# A minibinder against African swine fever virus repair DNA polymerase X

The binder covers a patch of repair DNA polymerase X made of an exposed strand edge, neighbouring loops and a helical stretch. Hydrophobic side chains lie across this surface, with lysines and a glutamate around them.

Target sequence: MLTLIQGKKIVNDLRSRLAFEYNGQLIKILSKNIIAVGSLRREEKMLNDVDLLIIVPEKKLLKHVLPNIRIKDFSFSVKVCGERKCVLFIEWKKNTYQLDLFTALAEEKPYAVLHFTGPVSYLIRIRAALKKKNYKLNQYGLFKNQTLVPLKITTEKELIKELGFTYRIPKKRL

Starting binder, 63 residues: GIDFLDALRAVLRESREPQAVDYRLFRAILLDEFGPRVTLTEEEIRDLYRRFRRFLGTFEVVN

Predicted starting complex, target first:
């Protein structure tokens, strides 16, 4: 659908333009809280869509961010939208592209970045190894007996190391 | 007590420059809006303010 170069350009154009409407006011999402994930972050040469993760500081805001999403000076339509995922078709330079928006809470960020970066085969391998030790890993956290296991980590790299795996850059994850 | 969205709405209603709202003004807004009907401890107000500053570090209110 689009090249890696086109995907990077679309993201650069979007970083200053994402906002949501709340309480009658427009609230801009700061660029540092918008993370490119998926095949773009893995630097695949051809992309089917553009995937962005938005960090949200308060759980009760989740019902307001994606459902009321705005993109300044972009024409777009909403295919499906919930609190945690929104699929949009955006117009960029006379072409239509799929934009997937995801949200994560600040405390979920390392887990969400790992999850949404993929690829699926890599995630399956990691989760299978952890399951053998009675852990469950998802985009929200690490769990044992359905109880959140608190880890002293702040980054995806720290998370991967703490889970006992070798860190590999996104494009080399298999 | 009150939740964060209650505090956020009160501040956004009272200030055209949320980025300039310091602790003193934040506390005054909350006590004025909610104080007659809700007991707010200093600890609760400080927690709400810290979360308000985190909100402003993530989002920008456009006027």

All structures and binding outcomes here come from computation, and none is measured. Each design edits the reference, meaning the best binder so far.

## The binder's strand and the end of helix 3

Phe59→Trp changes a binder residue nestled against target Phe20, Ile27, Ile29, Val56 and Pro57. The variant's affinity is estimated to be far lower than that of the reference. It cannot be placed reliably on the target, perhaps because the larger ring does not fit this hydrophobic site.

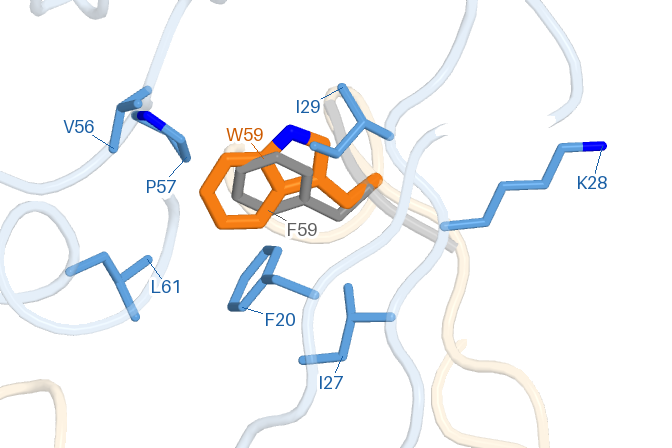
Phe59→Trp, with the old side chain gray, the new one orange and target residues, including Phe20, Ile27, Ile29 and Pro57, blue. Dashes in these pictures mark polar contacts in a single prediction; a bond that most other predictions lack is treated as absent in the text.

Val61→Ile enlarges a strand residue that only grazes target Gln25, Leu26 and Ile27. This design is predicted to bind about as well as the reference. Ile61 and binder Asn63 now meet Gln25, and binder Leu12 reaches target Tyr22, while binder Arg51 loses its packing against target Glu58. These shifts may offset one another, and valine stays.

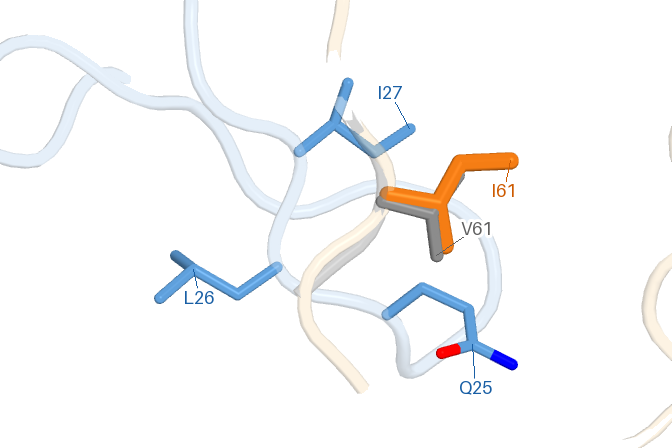
Val61→Ile beside target Gln25, Leu26 and Ile27.

Gly57→Ser adds a side chain where the backbone of helix 3 hydrogen-bonds to target Lys32. The edit leaves the modelled hold slightly tighter, and this design becomes the reference. The backbone now also bonds to target Asn33, and replacing flexible glycine may steady the helix end.

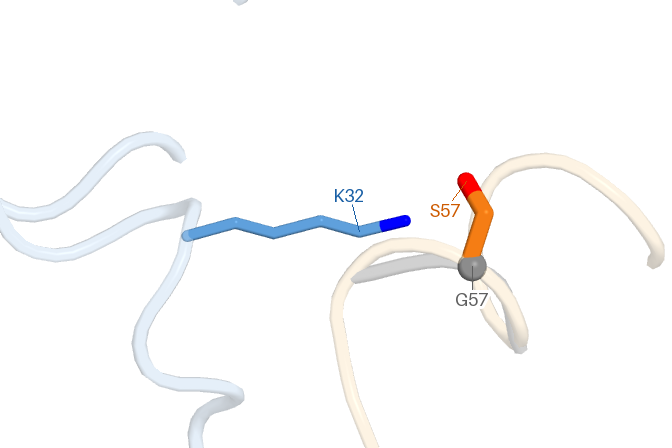
Gly57→Ser beside target Lys32.

Thr58→Gln alters a residue that rests against target Asn33 and Pro57 and bonds through its backbone to Leu30 and Asn33. Estimated affinity is close to that of the reference, so threonine remains. Glutamine keeps those contacts and adds hydrogen bonds to Asn33 and the backbone of target Ile55. Such bonds may only repay the cost of displacing water and ordering a longer side chain.

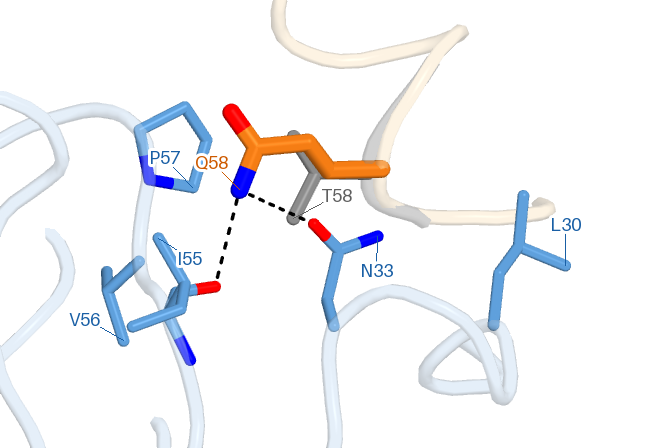
Thr58→Gln among target Leu30, Asn33, Ile55 and Pro57.

Ser57→Asp puts a charge on the residue whose backbone bonds to target Lys32 and Asn33. The variant is predicted to be a slightly stronger binder and becomes the reference. Only the Lys32 bond persists, so the contacts do not explain the gain. General attraction to the positive lysine may contribute.

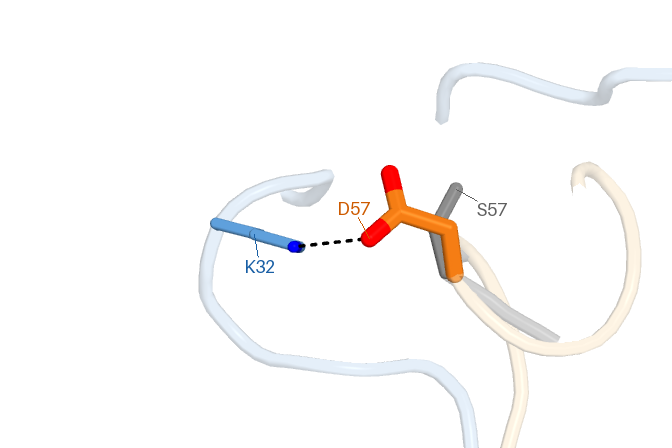
Ser57→Asp beside target Lys32.

Phe59→Ile substitutes a branched side chain for the ring lying against target Phe20, Ile27, Ile29 and Pro57. The computed hold is far looser, and no dependable bound arrangement emerges. Since both a larger and a smaller hydrophobic residue fare badly, the site probably selects for the shape of phenylalanine, which stays.

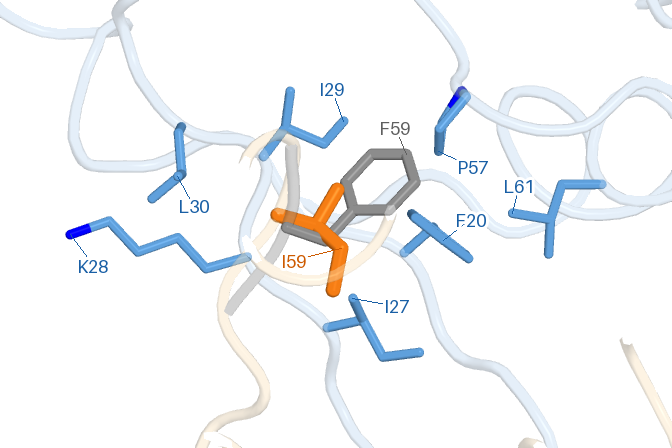
Phe59→Ile among target Phe20, Ile27, Ile29 and Pro57.

Glu60→Trp changes a strand residue paired, backbone to backbone, with target Lys28. Affinity is estimated to be about the same, and the edit is not kept. The pairing survives and binder Val62 gains contact with Lys28, but the new ring finds no partner. An interaction made by the main chain plausibly tolerates very different side chains.

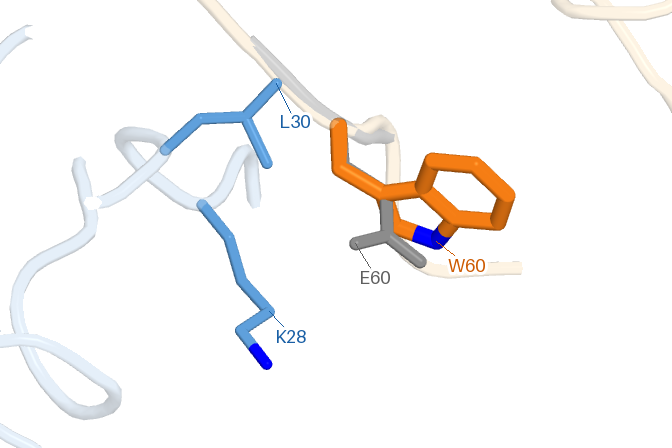
Glu60→Trp near target Lys28 and Leu30.

## The margins of the interface

Asp3→Tyr replaces a binder loop residue that forms a salt bridge with target Lys60. The variant is expected to be about as effective a binder as the reference, which stands. Tyrosine only brushes Lys60, and binder Asp57 loses its backbone bond to target Lys32. The salt bridge therefore seems dispensable, as exposed ion pairs often are.

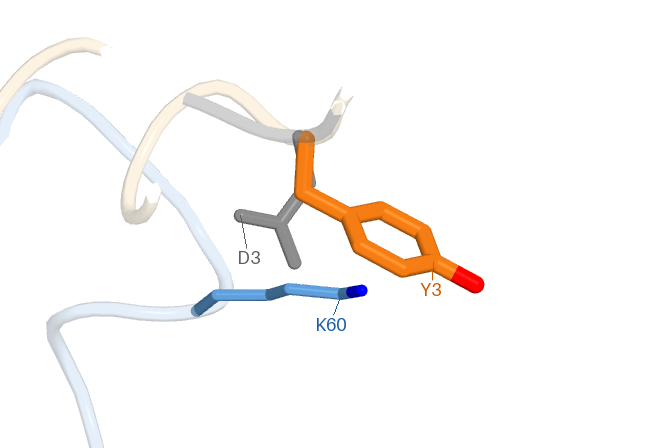
Asp3→Tyr beside target Lys60.

Val61→Gln puts a polar side chain where valine makes glancing contact with target Gln25 and Leu26. It leaves the predicted hold far looser, with the binder's placement uncertain, and is dropped. Valine and the tolerated isoleucine are both hydrophobic, β-branched residues that favor strands. This position may thus support the binder's own structure despite its sparse target contacts.

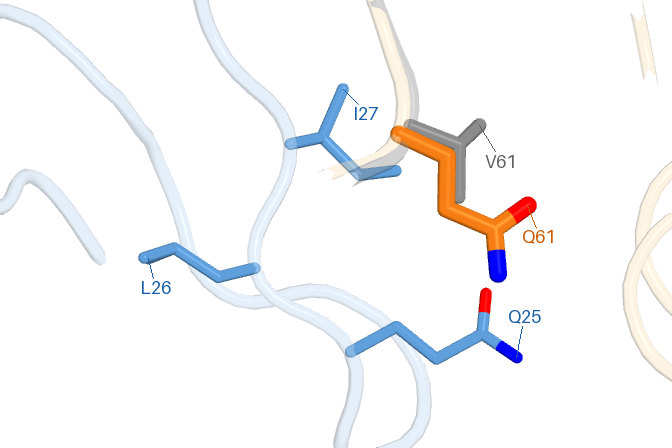
Val61→Gln beside target Gln25, Leu26 and Ile27.

Arg51→Tyr removes a helix 3 side chain that lies against target Glu58 and forms a salt bridge with it. Estimated affinity is lower than that of the reference, so arginine stays. Tyrosine hardly reaches Glu58, and binder Arg54 loses its own bridge to that residue. The loss of charge pairing around the glutamate is a likely cause.

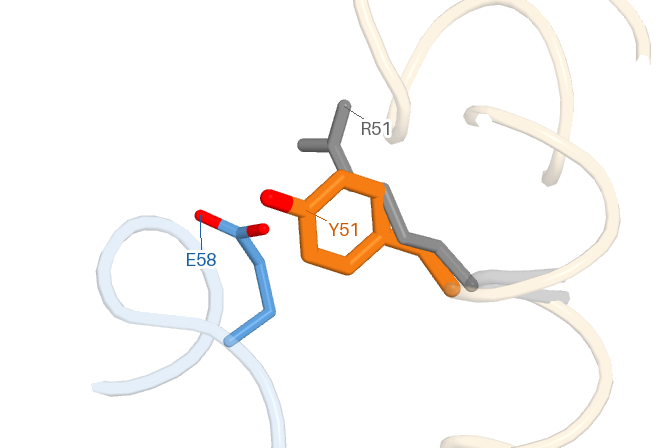
Arg51→Tyr beside target Glu58.

## Along helices 1 and 3

Phe4→Tyr adds a hydroxyl to a helix 1 ring that leans on target Glu58. This variant is predicted to be a stronger binder and becomes the reference. Tyr4 contacts target Leu61 as well as Glu58. A ring with a polar tip may suit this boundary between charged and hydrophobic surface.

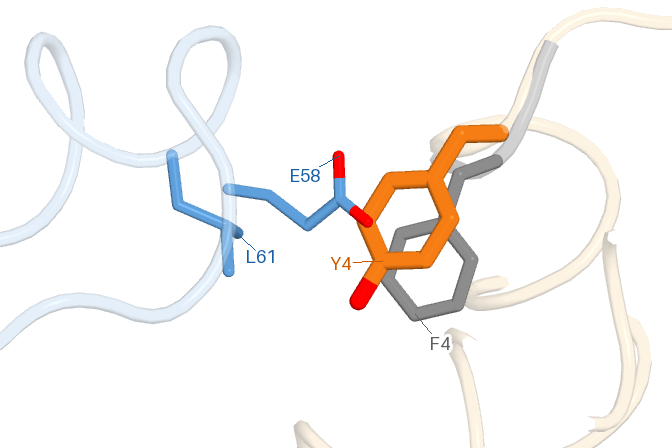
Phe4→Tyr beside target Glu58 and Leu61.

Leu5→Glu introduces an acid where leucine sits against target Lys60 and Leu61. The edit leaves the modelled hold tighter and is carried forward. Glu5 still touches Lys60, hydrogen-bonds to target Tyr22 and His64, and forms a salt bridge with target Lys63. Having several polar partners for one carboxylate probably outweighs losing both the Leu61 contact and the hydrogen bond from binder Arg9 to Tyr22.

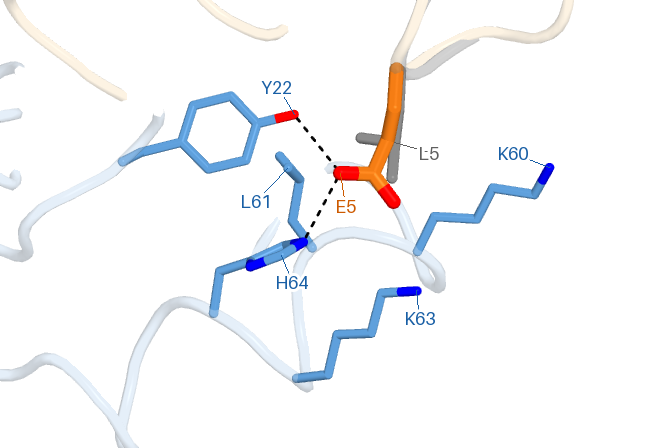
Leu5→Glu among target Tyr22, Lys60, Leu61, Lys63 and His64.

Arg54→Leu changes a helix 3 residue that, in the current reference, only skims target Pro57, Glu58 and Ala106. Affinity is estimated to be close to that of the reference, and arginine is retained. Leucine has just a faint contact with Pro57, suggesting that neither side chain contributes much here.

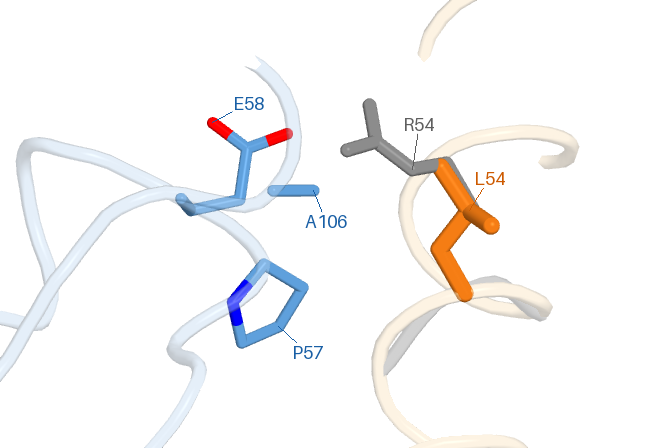
Arg54→Leu near target Pro57, Glu58 and Ala106.

Glu44→Asp shortens a helix 3 residue with no lasting target contact. The variant is computed to be a similarly effective binder and is not adopted. Asp44 also stays clear of the target, which probably explains the result. Elsewhere, binder Asp57 gains a salt bridge to target Lys32 and binder Val62 meets target Lys28, without evident benefit.

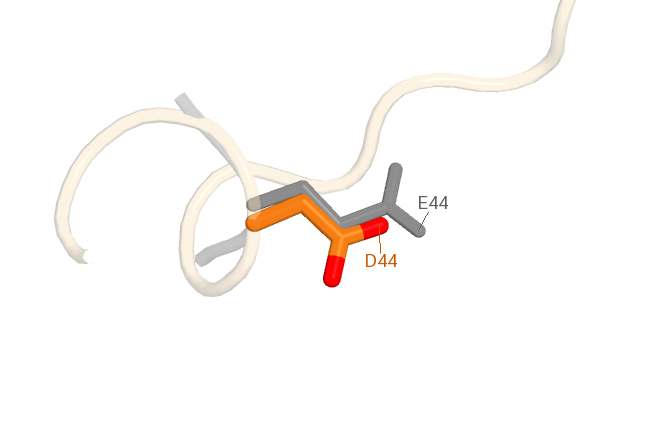
Glu44→Asp, with no target residue near enough to be drawn.

Tyr4→Phe takes the hydroxyl off the ring that contacts target Glu58 and Leu61. It leaves the predicted hold looser, so tyrosine stays. The ring loses Leu61 and binder Phe55 loses target Ile27, although binder Arg9 and Asp57 gain hydrogen bonds to target Tyr22 and Asn33, respectively. Tyrosine is thus preferred with either leucine or glutamate at binder position 5, probably for its broader packing.

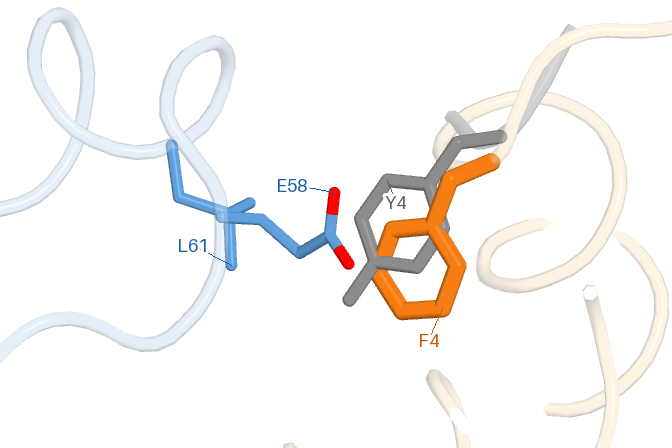
Tyr4→Phe beside target Glu58 and Leu61.

## The interface as a whole

The best design is Phe4→Tyr + Leu5→Glu + Gly57→Asp. It is predicted to bind far better than the starting binder, and its interface is modelled with moderate confidence.

Final sequence: GIDYEDALRAVLRESREPQAVDYRLFRAILLDEFGPRVTLTEEEIRDLYRRFRRFLDTFEVVN

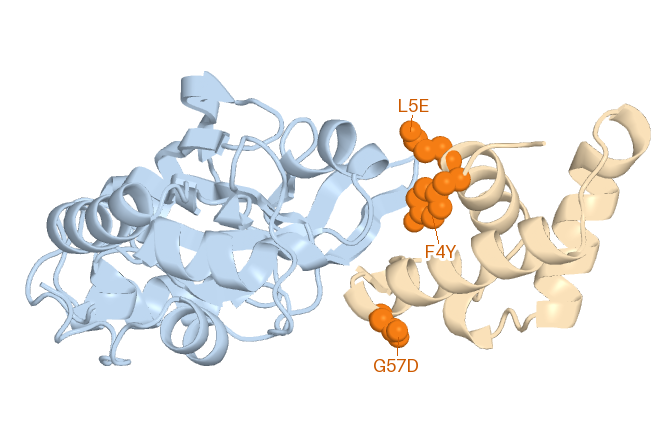
The final complex, with the target pale blue, the binder pale orange and side chains that differ from the start as orange spheres.

The predictions favor a binder whose backbone at positions 58, 60 and 62 pairs with target Leu30, Lys28 and Leu26. Within that segment they call for phenylalanine at 59, against the target's hydrophobic cluster, and a β-branched hydrophobic residue at 61. Aspartate at 57 gives a slight advantage. Binder Leu8, Leu12 and Phe55 supply further hydrophobic contact, though no edit tests them.

On the helices, the predictions favor tyrosine at 4 to span target Glu58 and Leu61, glutamate at 5 to engage target Tyr22, Lys63 and His64, and arginine at 51 opposite Glu58. The substitutions tried at binder positions 3, 44, 54, 58 and 60 make little predicted difference, even when they add contacts. The choices to avoid are tryptophan or isoleucine at 59, glutamine at 61 and, less severely, tyrosine at 51 or phenylalanine at 4.